# Reshaping a helical minibinder against UPF0102 protein GXZ75_09325

The starting design is a helical minibinder of 77 residues. It uses its first two helices and the loop between them to lie against UPF0102 protein GXZ75_09325, from Clostridia.

Target sequence: MTFTRLATGKKGEDEAVKELLRRGYHIITRNYRCRFGEIDIIGEKNHQLVFIEVKTRTTLAFGLPQENVNYRKQTKIRRVAQMYLVETRQFHRDISFCVVAVQLNREGKIINIEVIEEAF

Starting binder: GLSPAQKKELYRQGKRIVNILITLLDSPDAAKQALDALKERAQGFERMQEVARQAEEAVKNGDKAALERIKAWLAQQ

Computed backbone of the complex, before any changes:
Amino acid sequence: MTFTRLATGKKGEDEAVKELLRRGYHIITRNYRCRFGEIDIIGEKNHQLVFIEVKTRTTLAFGLPQENVNYRKQTKIRRVAQMYLVETRQFHRDISFCVVAVQLNREGKIINIEVIEEAF
Amino acid sequence: GLSPAQKKELYRQGKRIVNILITLLDSPDAAKQALDALKERAQGFERMQEVARQAEEAVKNGDKAALERIKAWLAQQ
């Protein structure tokens, strides 16, 4: 089901961007990559840099708890964020890490979006 | 001259950069970029220039413990 998973991930990320914009975020870049990994979305709100991971699911389970990012992924995201700060020289900025959990049905329609600010 | 507030901000940014050095020590290119940023911030601030020299020596030697000590010192400023 890799094909379905890839298409679901792209749709989930697109929907995450729409929701972030609706909540007053400015999107700086998507799919930032360096040698340590990647970050799905880098944005800002209230002068804070926000590093955003998008988790997309097609499960039918409703009311699931906050989607956790495991320790290994958190470490990778932190390293990529640090490299971003180095490359852009933005050492004066406050930063945070956000998770957007997107739940789609099998037809690709949004069932739920949860934005978890300061997730880790 | 730098004001007390300006010095405090430079110490804070220096601490962040040293922490990045500790995290990226296993990557010479990334460590060099972070070290360059520290040297840039140190211009015109003698105490931070000494911090940058010590950090550079620690990076050259792969001395994570020295970087941790520098970070701890910066945290007290």
């Amino acid at each position: 089901m890799t094909f379905t998973r890839l298409a679901t991930g792209k749709k989930g990320e697109d929907e995450a961007v729409k929701e972030l914009l609706r909540r007053g975020y400015h999107i700086i870049t998507r799919n930032y990559r360096c040698r340590f990994g990647e970050i799905d979305i880098i944005g800002e709100k209230n002068h804070q840099l926000v590093f955003i991971e998008v988790k997309t699911r097609t499960t039918l389970a409703f009311g699931l708890p906050q989607e956790n990012v495991n320790y290994r992924k958190q470490t990778k995201i932190r390293r990529v964020a640090q490299m971003y700060l180095v490359e852009t020289r933005q050492f004066h900025r406050d930063i945070s890490f956000c998770v957007v959990a997107v739940q789609l049905n099998r037809e690709g329609k949004i069932i739920n979006i949860e934005v978890i600010e300061e997730a880790f | 001259g730098l004001s007390p507030a300006q010095k405090k901000e430079l110490y804070r940014q220096g601490k962040r950069i040293v922490n990045i050095l500790i995290t990226l020590l296993d990557s010479p290119d990334a460590a060099k970029q972070a070290l360059d940023a520290l040297k840039e911030r140190a211009q015109g601030f003698e105490r931070m220039q000494e911090v940058a020299r010590q950090a550079e020596e620690a990076v050259k030697n792969g001395d994570k413990a020295a970087l941790e000590r520098i970070k701890a010192w910066l945290a007290q400023q």

The site consists of a target helix bearing Arg78, Arg79, Gln82, Met83, Leu85 and Val86, flanked by one loop with Arg35 and Phe36 and another running from Arg89 to Asp94.

On the binder's first helix, Arg12 and Arg16 hydrogen-bond to the backbone of the latter loop, while Gln13, Ile17 and Ile20 gather around target Phe91 and Thr23 rests against the target helix. In the binder's loop, Leu24 touches target Phe36, Asp26 forms a salt bridge with target Arg79, and Ser27 hydrogen-bonds to target Arg35. From the second helix, Ala37 and Glu40 reach target Arg89.

All structures here are computed, and every outcome reflects a model's score for the predicted interface, with nothing measured.

## Variant 1: R16S+A37F

With R16S+A37F, computed binding goes up from the start. On the first helix, Arg16 had hydrogen-bonded to the backbone of target Phe91 and Arg93, whereas the small Ser16 simply touches target His92. On the second helix, Phe37 lays its ring against target Phe91 and His92, leaving behind the alanine's contact with Arg89. Binder Glu40 also loses its salt bridge to that arginine.

The added aromatic packing may outweigh the lost polar bonds, though neither swap can be credited separately. Both are carried forward.

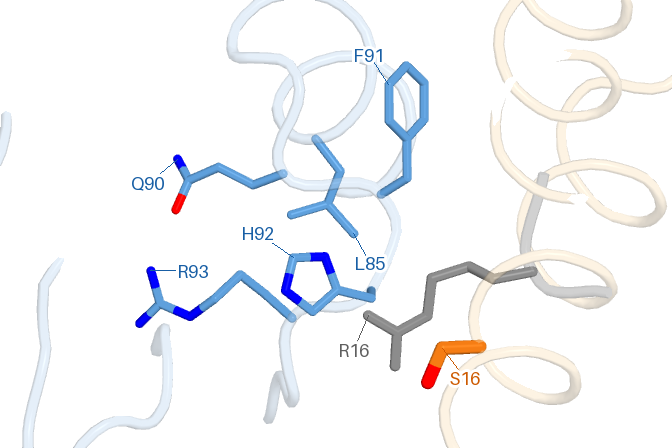
R16S beside target Phe91, His92 and Arg93, with the old side chain in gray, the new one in orange and target residues in blue. In every panel, a dashed line is a polar contact in that particular model; some don't hold up in repeat predictions, and the text doesn't count them.

## Variant 2: S16Y

S16Y underperforms the best design so far in silico. Tyrosine keeps the serine's contact with target His92 and extends to Asp94, forming a hydrogen bond. The contacts alone don't explain the decline, but a bulky ring may be awkward to fit beside this loop. Ser16 stays.

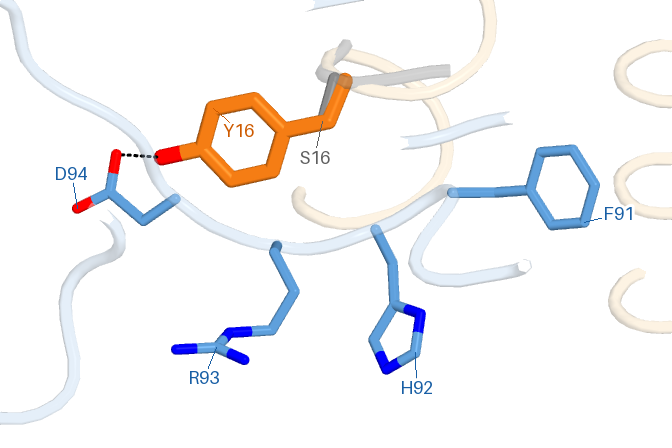
S16Y with target Phe91, His92, Arg93 and Asp94.

## Variant 3: Q13E

Predicted affinity decreases with Q13E, so it is not kept. Glutamine and glutamate both touch target His92 from the first helix. Their shapes are nearly identical, which points to charge as the likely cause, perhaps because target Asp94 lies in the same loop.

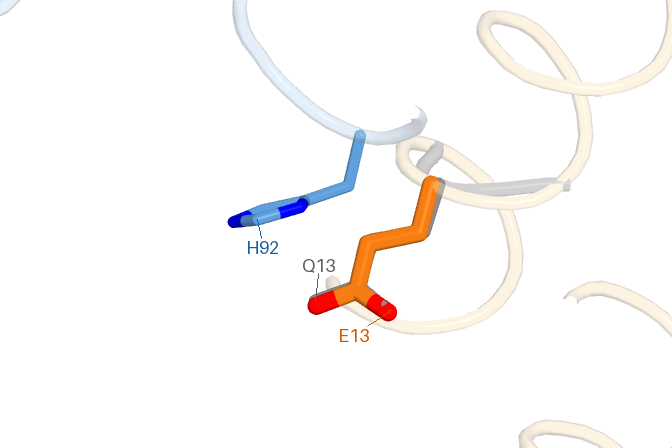
Q13E next to target His92.

## Variant 4: T23Y

T23Y outperforms the best design so far in silico. At the end of the first helix, threonine touched target Arg79 and Gln82. Tyrosine keeps both, reaches Arg78 as well, and gains a backbone hydrogen bond with Arg79, while binder Ala34 slips off target Phe91.

Arginine and glutamine have long side chains with flat ends, which plausibly make a good bed for an aromatic ring. Tyr23 joins Ser16 and Phe37 in the best design so far.

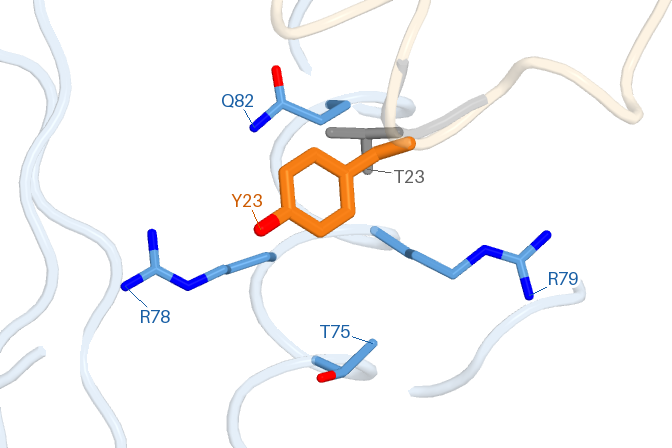
T23Y among target Thr75, Arg78, Arg79 and Gln82.

## Variant 5: Q33L+F37D

The second-helix pair Q33L+F37D is computed to be strongly unfavorable and is dropped. Leu33 keeps the glutamine's contact with target Phe91 and adds Arg89. Asp37 still touches Phe91 but loses His92. Farther off, binder Tyr23 leaves target Arg78, and binder Leu24 trades Phe36 and Gln82 for Val86.

Putting a small, charged group where a ring met Phe91 is a likely cost, although the leucine may contribute too.

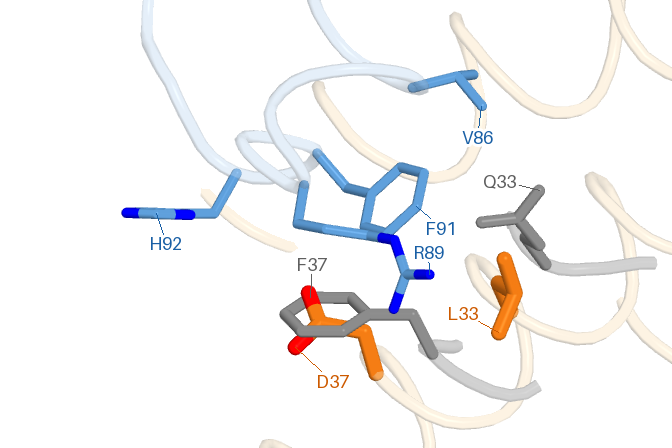
Q33L+F37D with target Val86, Arg89, Phe91 and His92.

## Variant 6: I17V+I20F+Y23F

I17V+I20F+Y23F is far inferior by the score, despite being all fairly conservative swaps. Val17 still touches target Phe91, and Phe20 adds Val86 to the isoleucine's partners, Gln82, Leu85 and Phe91. But Phe23 loses the tyrosine's packing along the target helix, making only a backbone hydrogen bond with Gln82. Binder Leu24 also comes away from target Phe36, Gln82 and Met83.

The larger residue at 20 may lever this end of the helix away, or the tyrosine's hydroxyl may be missed. None of the swaps is kept.

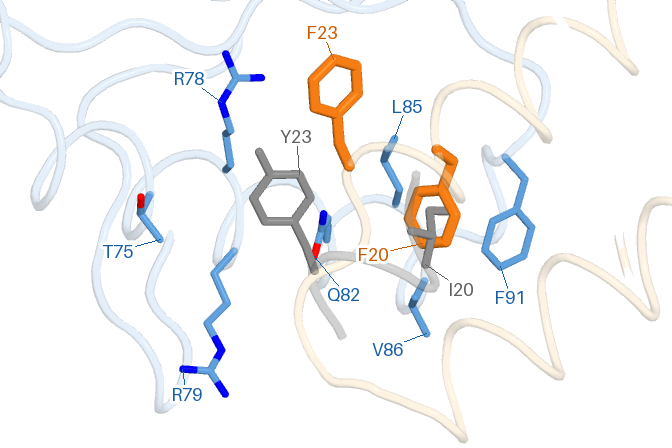
I20F+Y23F with target Arg78, Arg79, Gln82, Leu85, Val86 and Phe91.

## Variant 7: Y23R+L24Y+F37H

Computed binding goes down sharply with Y23R+L24Y+F37H. The model can no longer place the binder reliably, so there are no new contacts to read. Arg23 would bring positive charge to target Arg78 and Arg79, Tyr24 would need more room than leucine among target Phe36, Gln82 and Met83, and His37 would offer target Phe91 a more polar ring. Any of these could matter, and all are discarded.

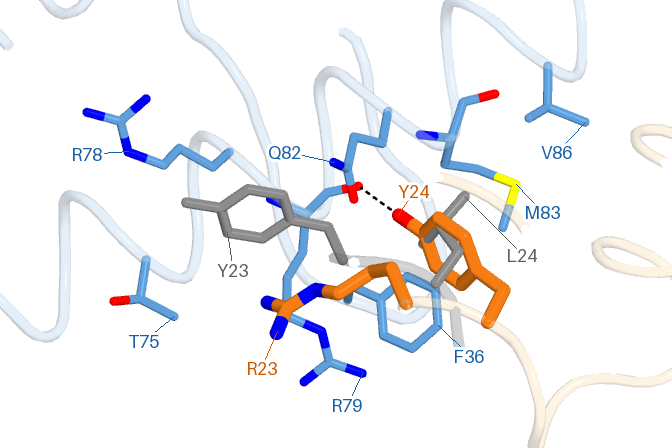
Y23R+L24Y with target Phe36, Arg78, Arg79, Gln82 and Met83.

## Variant 8: I20D+L24F

For I20D+L24F, predicted affinity decreases steeply, and the binding geometry becomes uncertain. Ile20 had nestled against target Leu85, Phe91 and Gln82, a largely nonpolar patch where aspartate would probably shed water with little in return. Phenylalanine keeps position 24 hydrophobic but changes its size and shape. Ile20 and Leu24 remain.

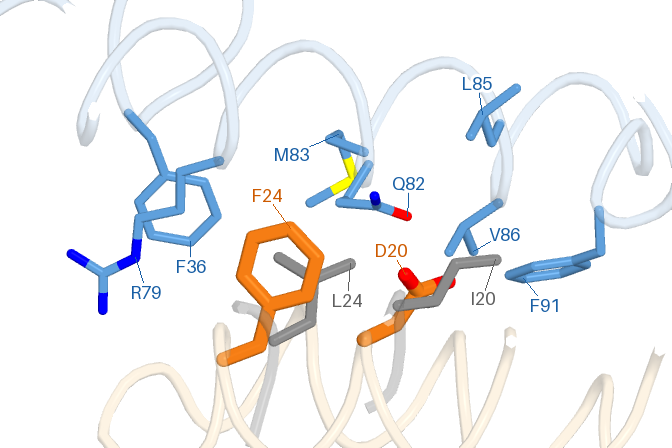
I20D+L24F with target Phe36, Gln82, Met83, Leu85 and Phe91.

## Variant 9: R12N+Q13T+L24W

R12N+Q13T+L24W underperforms badly in silico, yielding no dependable complex, and is set aside. In the best design so far, Arg12 hydrogen-bonds to the backbone of target His92 and forms a salt bridge with Asp94, while Gln13 touches His92. Shorter side chains may not span those gaps, and tryptophan may overfill the space around Leu24.

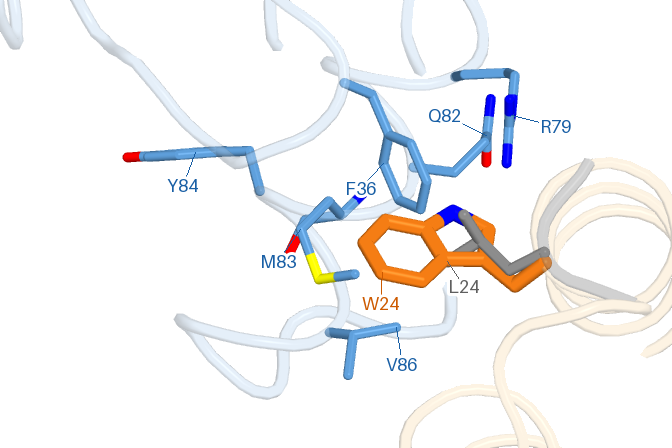
L24W, laid onto the earlier design's pose, with target Phe36, Gln82, Met83 and Val86.

## Variant 10: S16D

By the score, S16D is inferior to the best design so far. Aspartate touches target His92 as serine did, but binder Arg12 loses its hydrogen bond to the His92 backbone and binder Ile20 leaves target Leu85. Repulsion from the nearby target Asp94 is a reasonable inference, echoing Q13E. Serine is retained.

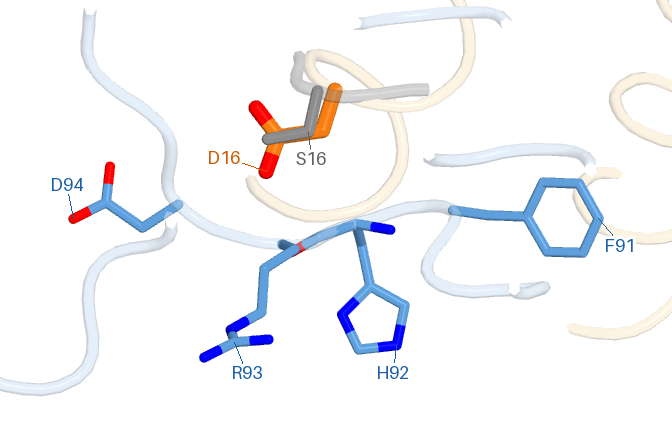
S16D beside target Phe91, His92, Arg93 and Asp94.

## Variant 11: I20P+L24F+Q33D

The combination I20P+L24F+Q33D is computed to be highly unfavorable, with no trustworthy placement on the target. Proline lacks the backbone NH that a helix relies on, so it could distort the first helix as well as remove the isoleucine's packing. Phe24 again enlarges the loop residue, and Asp33 puts a charge where glutamine touched target Phe91. The individual effects can't be separated, and nothing is carried forward.

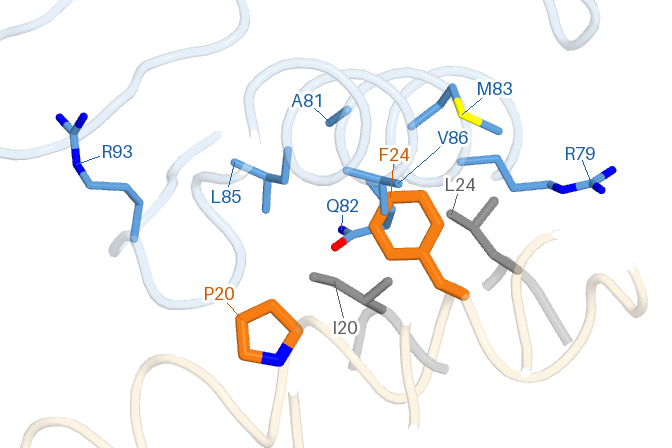
I20P+L24F, laid onto the earlier design's pose, with target Gln82, Met83, Leu85 and Val86.

## Variant 12: F37Y

F37Y leaves computed binding essentially unchanged. The ring still lies against target Phe91 and His92, and tyrosine adds a hydrogen bond to His92. That bond may only repay the cost of drawing the hydroxyl out of water. The best design so far keeps Phe37.

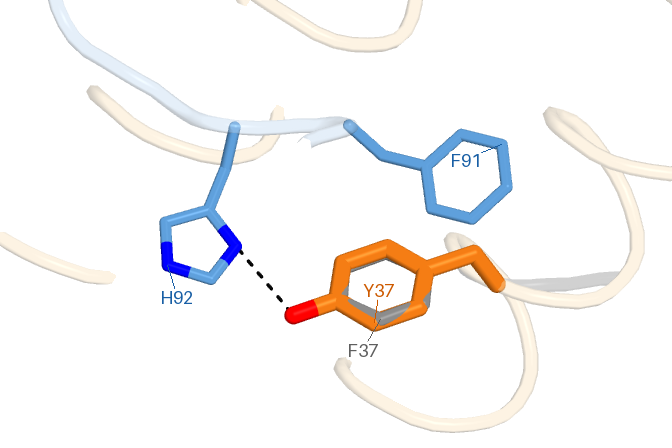
F37Y against target Phe91 and His92.

## Variant 13: Q13N+S16F+Q33V

A large decrease in predicted affinity follows Q13N+S16F+Q33V, and the model is unsure where the binder sits. Gln13 and Ser16 had both touched target His92, and Gln33 had touched target Phe91. A ring at 16 fits the suspicion of crowding raised by S16Y, but shortening the two glutamines could also be responsible. This variant is not kept.

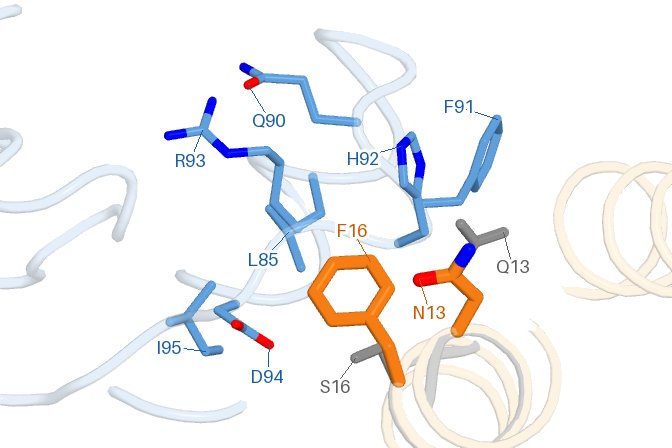
Q13N+S16F, laid onto the earlier design's pose, with target Phe91, His92, Arg93 and Asp94.

## Variant 14: L24H

L24H is far inferior by the score. This single swap is enough to leave the binder without a reliable docking position. Leucine had fitted among target Phe36, Met83 and Gln82, where a flat, polar histidine is probably a poor match. The earlier aromatic swaps here came with other changes, but this one isolates position 24 as sensitive. Leu24 stays.

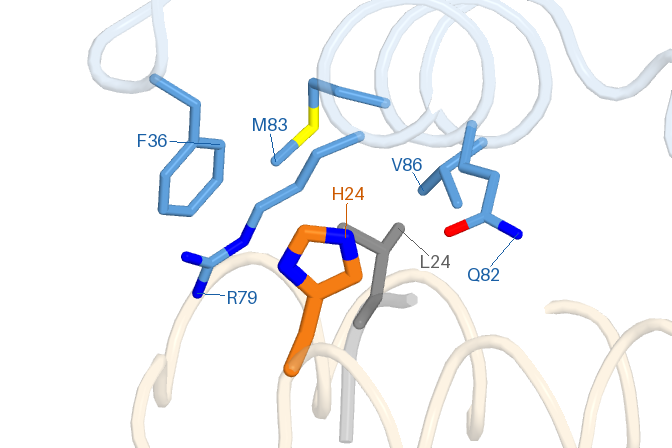
L24H among target Phe36, Arg79, Gln82, Met83 and Val86.

## Variant 15: R12Y+S27Q+Q33N

Computed binding goes down with R12Y+S27Q+Q33N. Tyr12 hydrogen-bonds to target Asp94 but gives up the arginine's salt bridge and its bond to the His92 backbone. Gln27 preserves the serine's hydrogen bond to target Arg35 and adds contact with Phe36, while Asn33 touches target Phe91 as glutamine did. The clearest losses are at position 12, making it the likeliest cause, though unproven. The swaps are dropped.

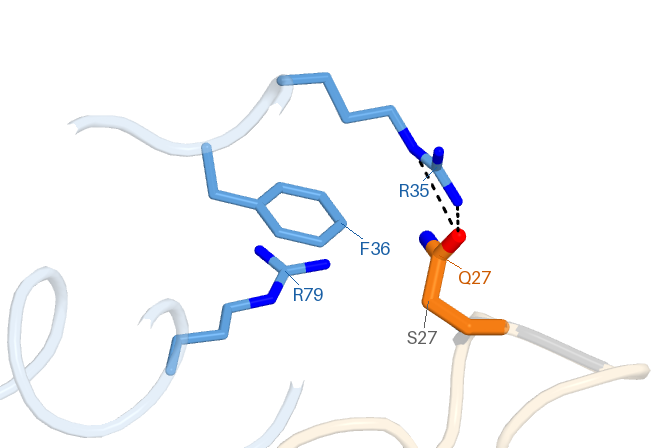
S27Q with target Arg35, Phe36 and Arg79.

## Variant 16: R12L+I20D

In silico, R12L+I20D underperforms by a wide margin and gives no convincing bound arrangement. Leucine cannot make the arginine's polar bonds to target His92 and Asp94, and aspartate again brings charge to the patch around target Leu85 and Phe91. Both plausibly hurt, and neither is kept.

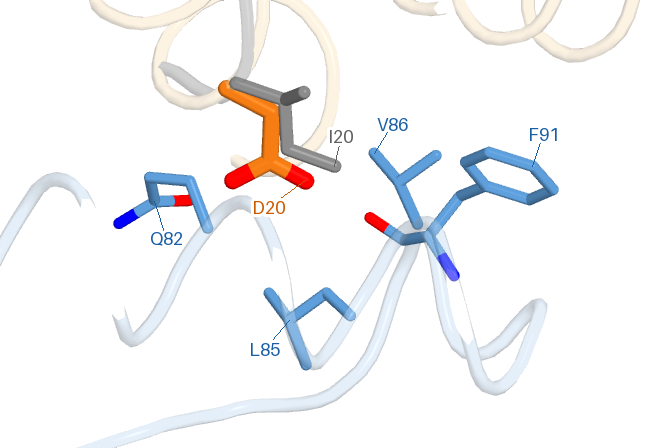
I20D, laid onto the earlier design's pose, with target Gln82, Leu85, Val86 and Phe91.

## Variant 17: S16N+F37Y+K71A

Predicted affinity increases with S16N+F37Y+K71A. Where serine only touched target His92, Asn16 also hydrogen-bonds to its backbone and to Asp94. Tyr37 keeps the ring contacts with target Phe91 and His92 and again hydrogen-bonds to His92. Position 71, on the fourth helix, has no lasting contact with the target before or after. Binder Ile17 now reaches His92, while binder Arg12 gives up its bond to that residue's backbone.

Since F37Y alone made little difference, Asn16 is an appealing explanation: it offers hydrogen bonds without tyrosine's bulk or aspartate's charge. It is not tested alone, however, and K71A could act indirectly. All three swaps are carried forward.

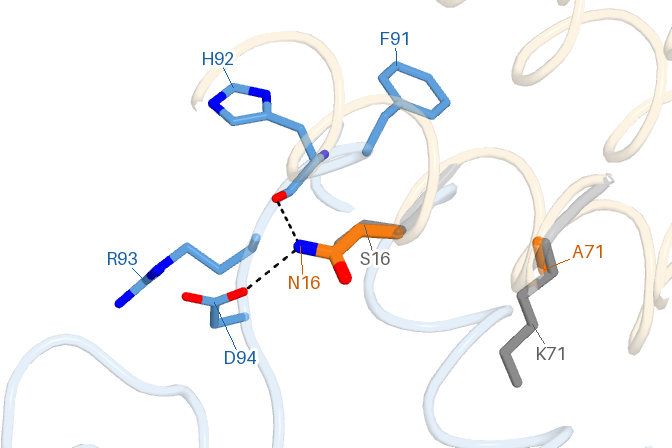
S16N+K71A, with target Phe91, His92, Arg93 and Asp94 drawn.

## Variant 18: S27T+A30L+A34E

S27T+A30L+A34E is computed to be very unfavorable, and no well-defined complex emerges. Ser27 had hydrogen-bonded to target Arg35, Ala30 had sat against target Val86, and Ala34 had just grazed target Phe91. Each replacement is larger, so crowding is plausible, as is a penalty for glutamate's charge near Phe91. The best design so far stands.

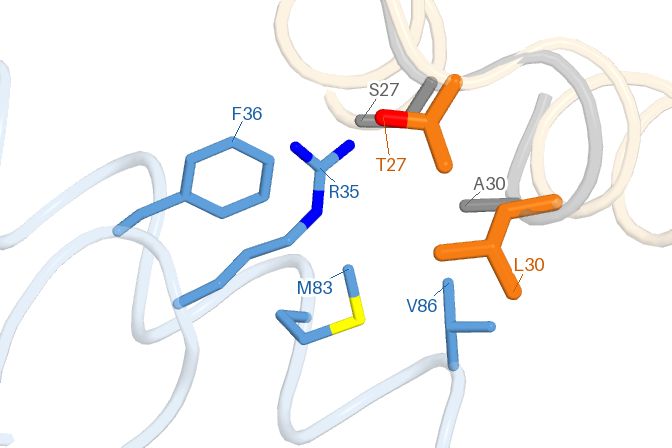
S27T+A30L, laid onto the earlier design's pose, with target Arg35, Phe36, Met83 and Val86.

## The final design

The best design overall is variant 17, which differs from the start by R16N+T23Y+A37Y+K71A. It is far superior to the start by the score, and its interface is predicted with confidence.

Final binder: GLSPAQKKELYRQGKNIVNILIYLLDSPDAAKQALDYLKERAQGFERMQEVARQAEEAVKNGDKAALERIAAWLAQQ

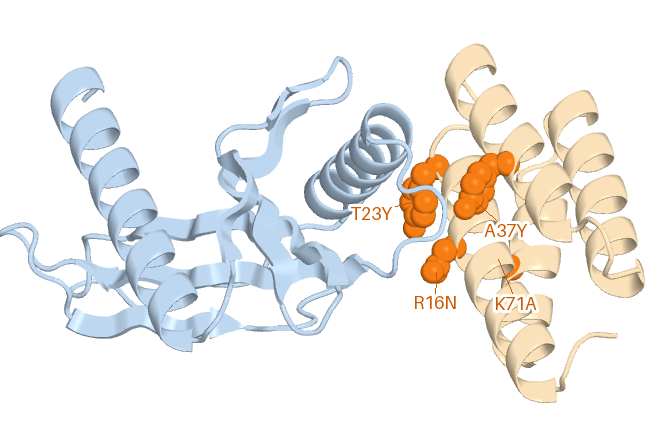
The whole final complex, with the target in pale blue, the binder in pale orange and the side chains that differ from the start as orange spheres.

## What this target wants from a binder

The predictions favor a nonpolar center with aromatic rings on either side. Binder Leu24 fits among target Phe36, Gln82 and Met83, and Ile17 and Ile20 meet target Phe91. Tyrosine at 23 covers target Arg78, Arg79 and Gln82, while phenylalanine or tyrosine at 37 lies against target Phe91 and His92. The evidence is most direct for positions 23 and 24, where single swaps change the outcome.

Along target His92 and Asp94, the predictions favor arginine at 12, neutral glutamine at 13 and a compact, uncharged polar residue at 16, with asparagine in the best design. At the opposite edge, that design keeps Asp26 paired with target Arg79 and Ser27 with target Arg35.

The modelled outcomes argue against negative charge at 13 or 16, a large ring at 16, and histidine at 24. More tentatively, because these come from combined swaps, they argue against other rings at 24, replacing Ile20, aspartate at 37, and enlarging Ser27, Ala30 and Ala34 together.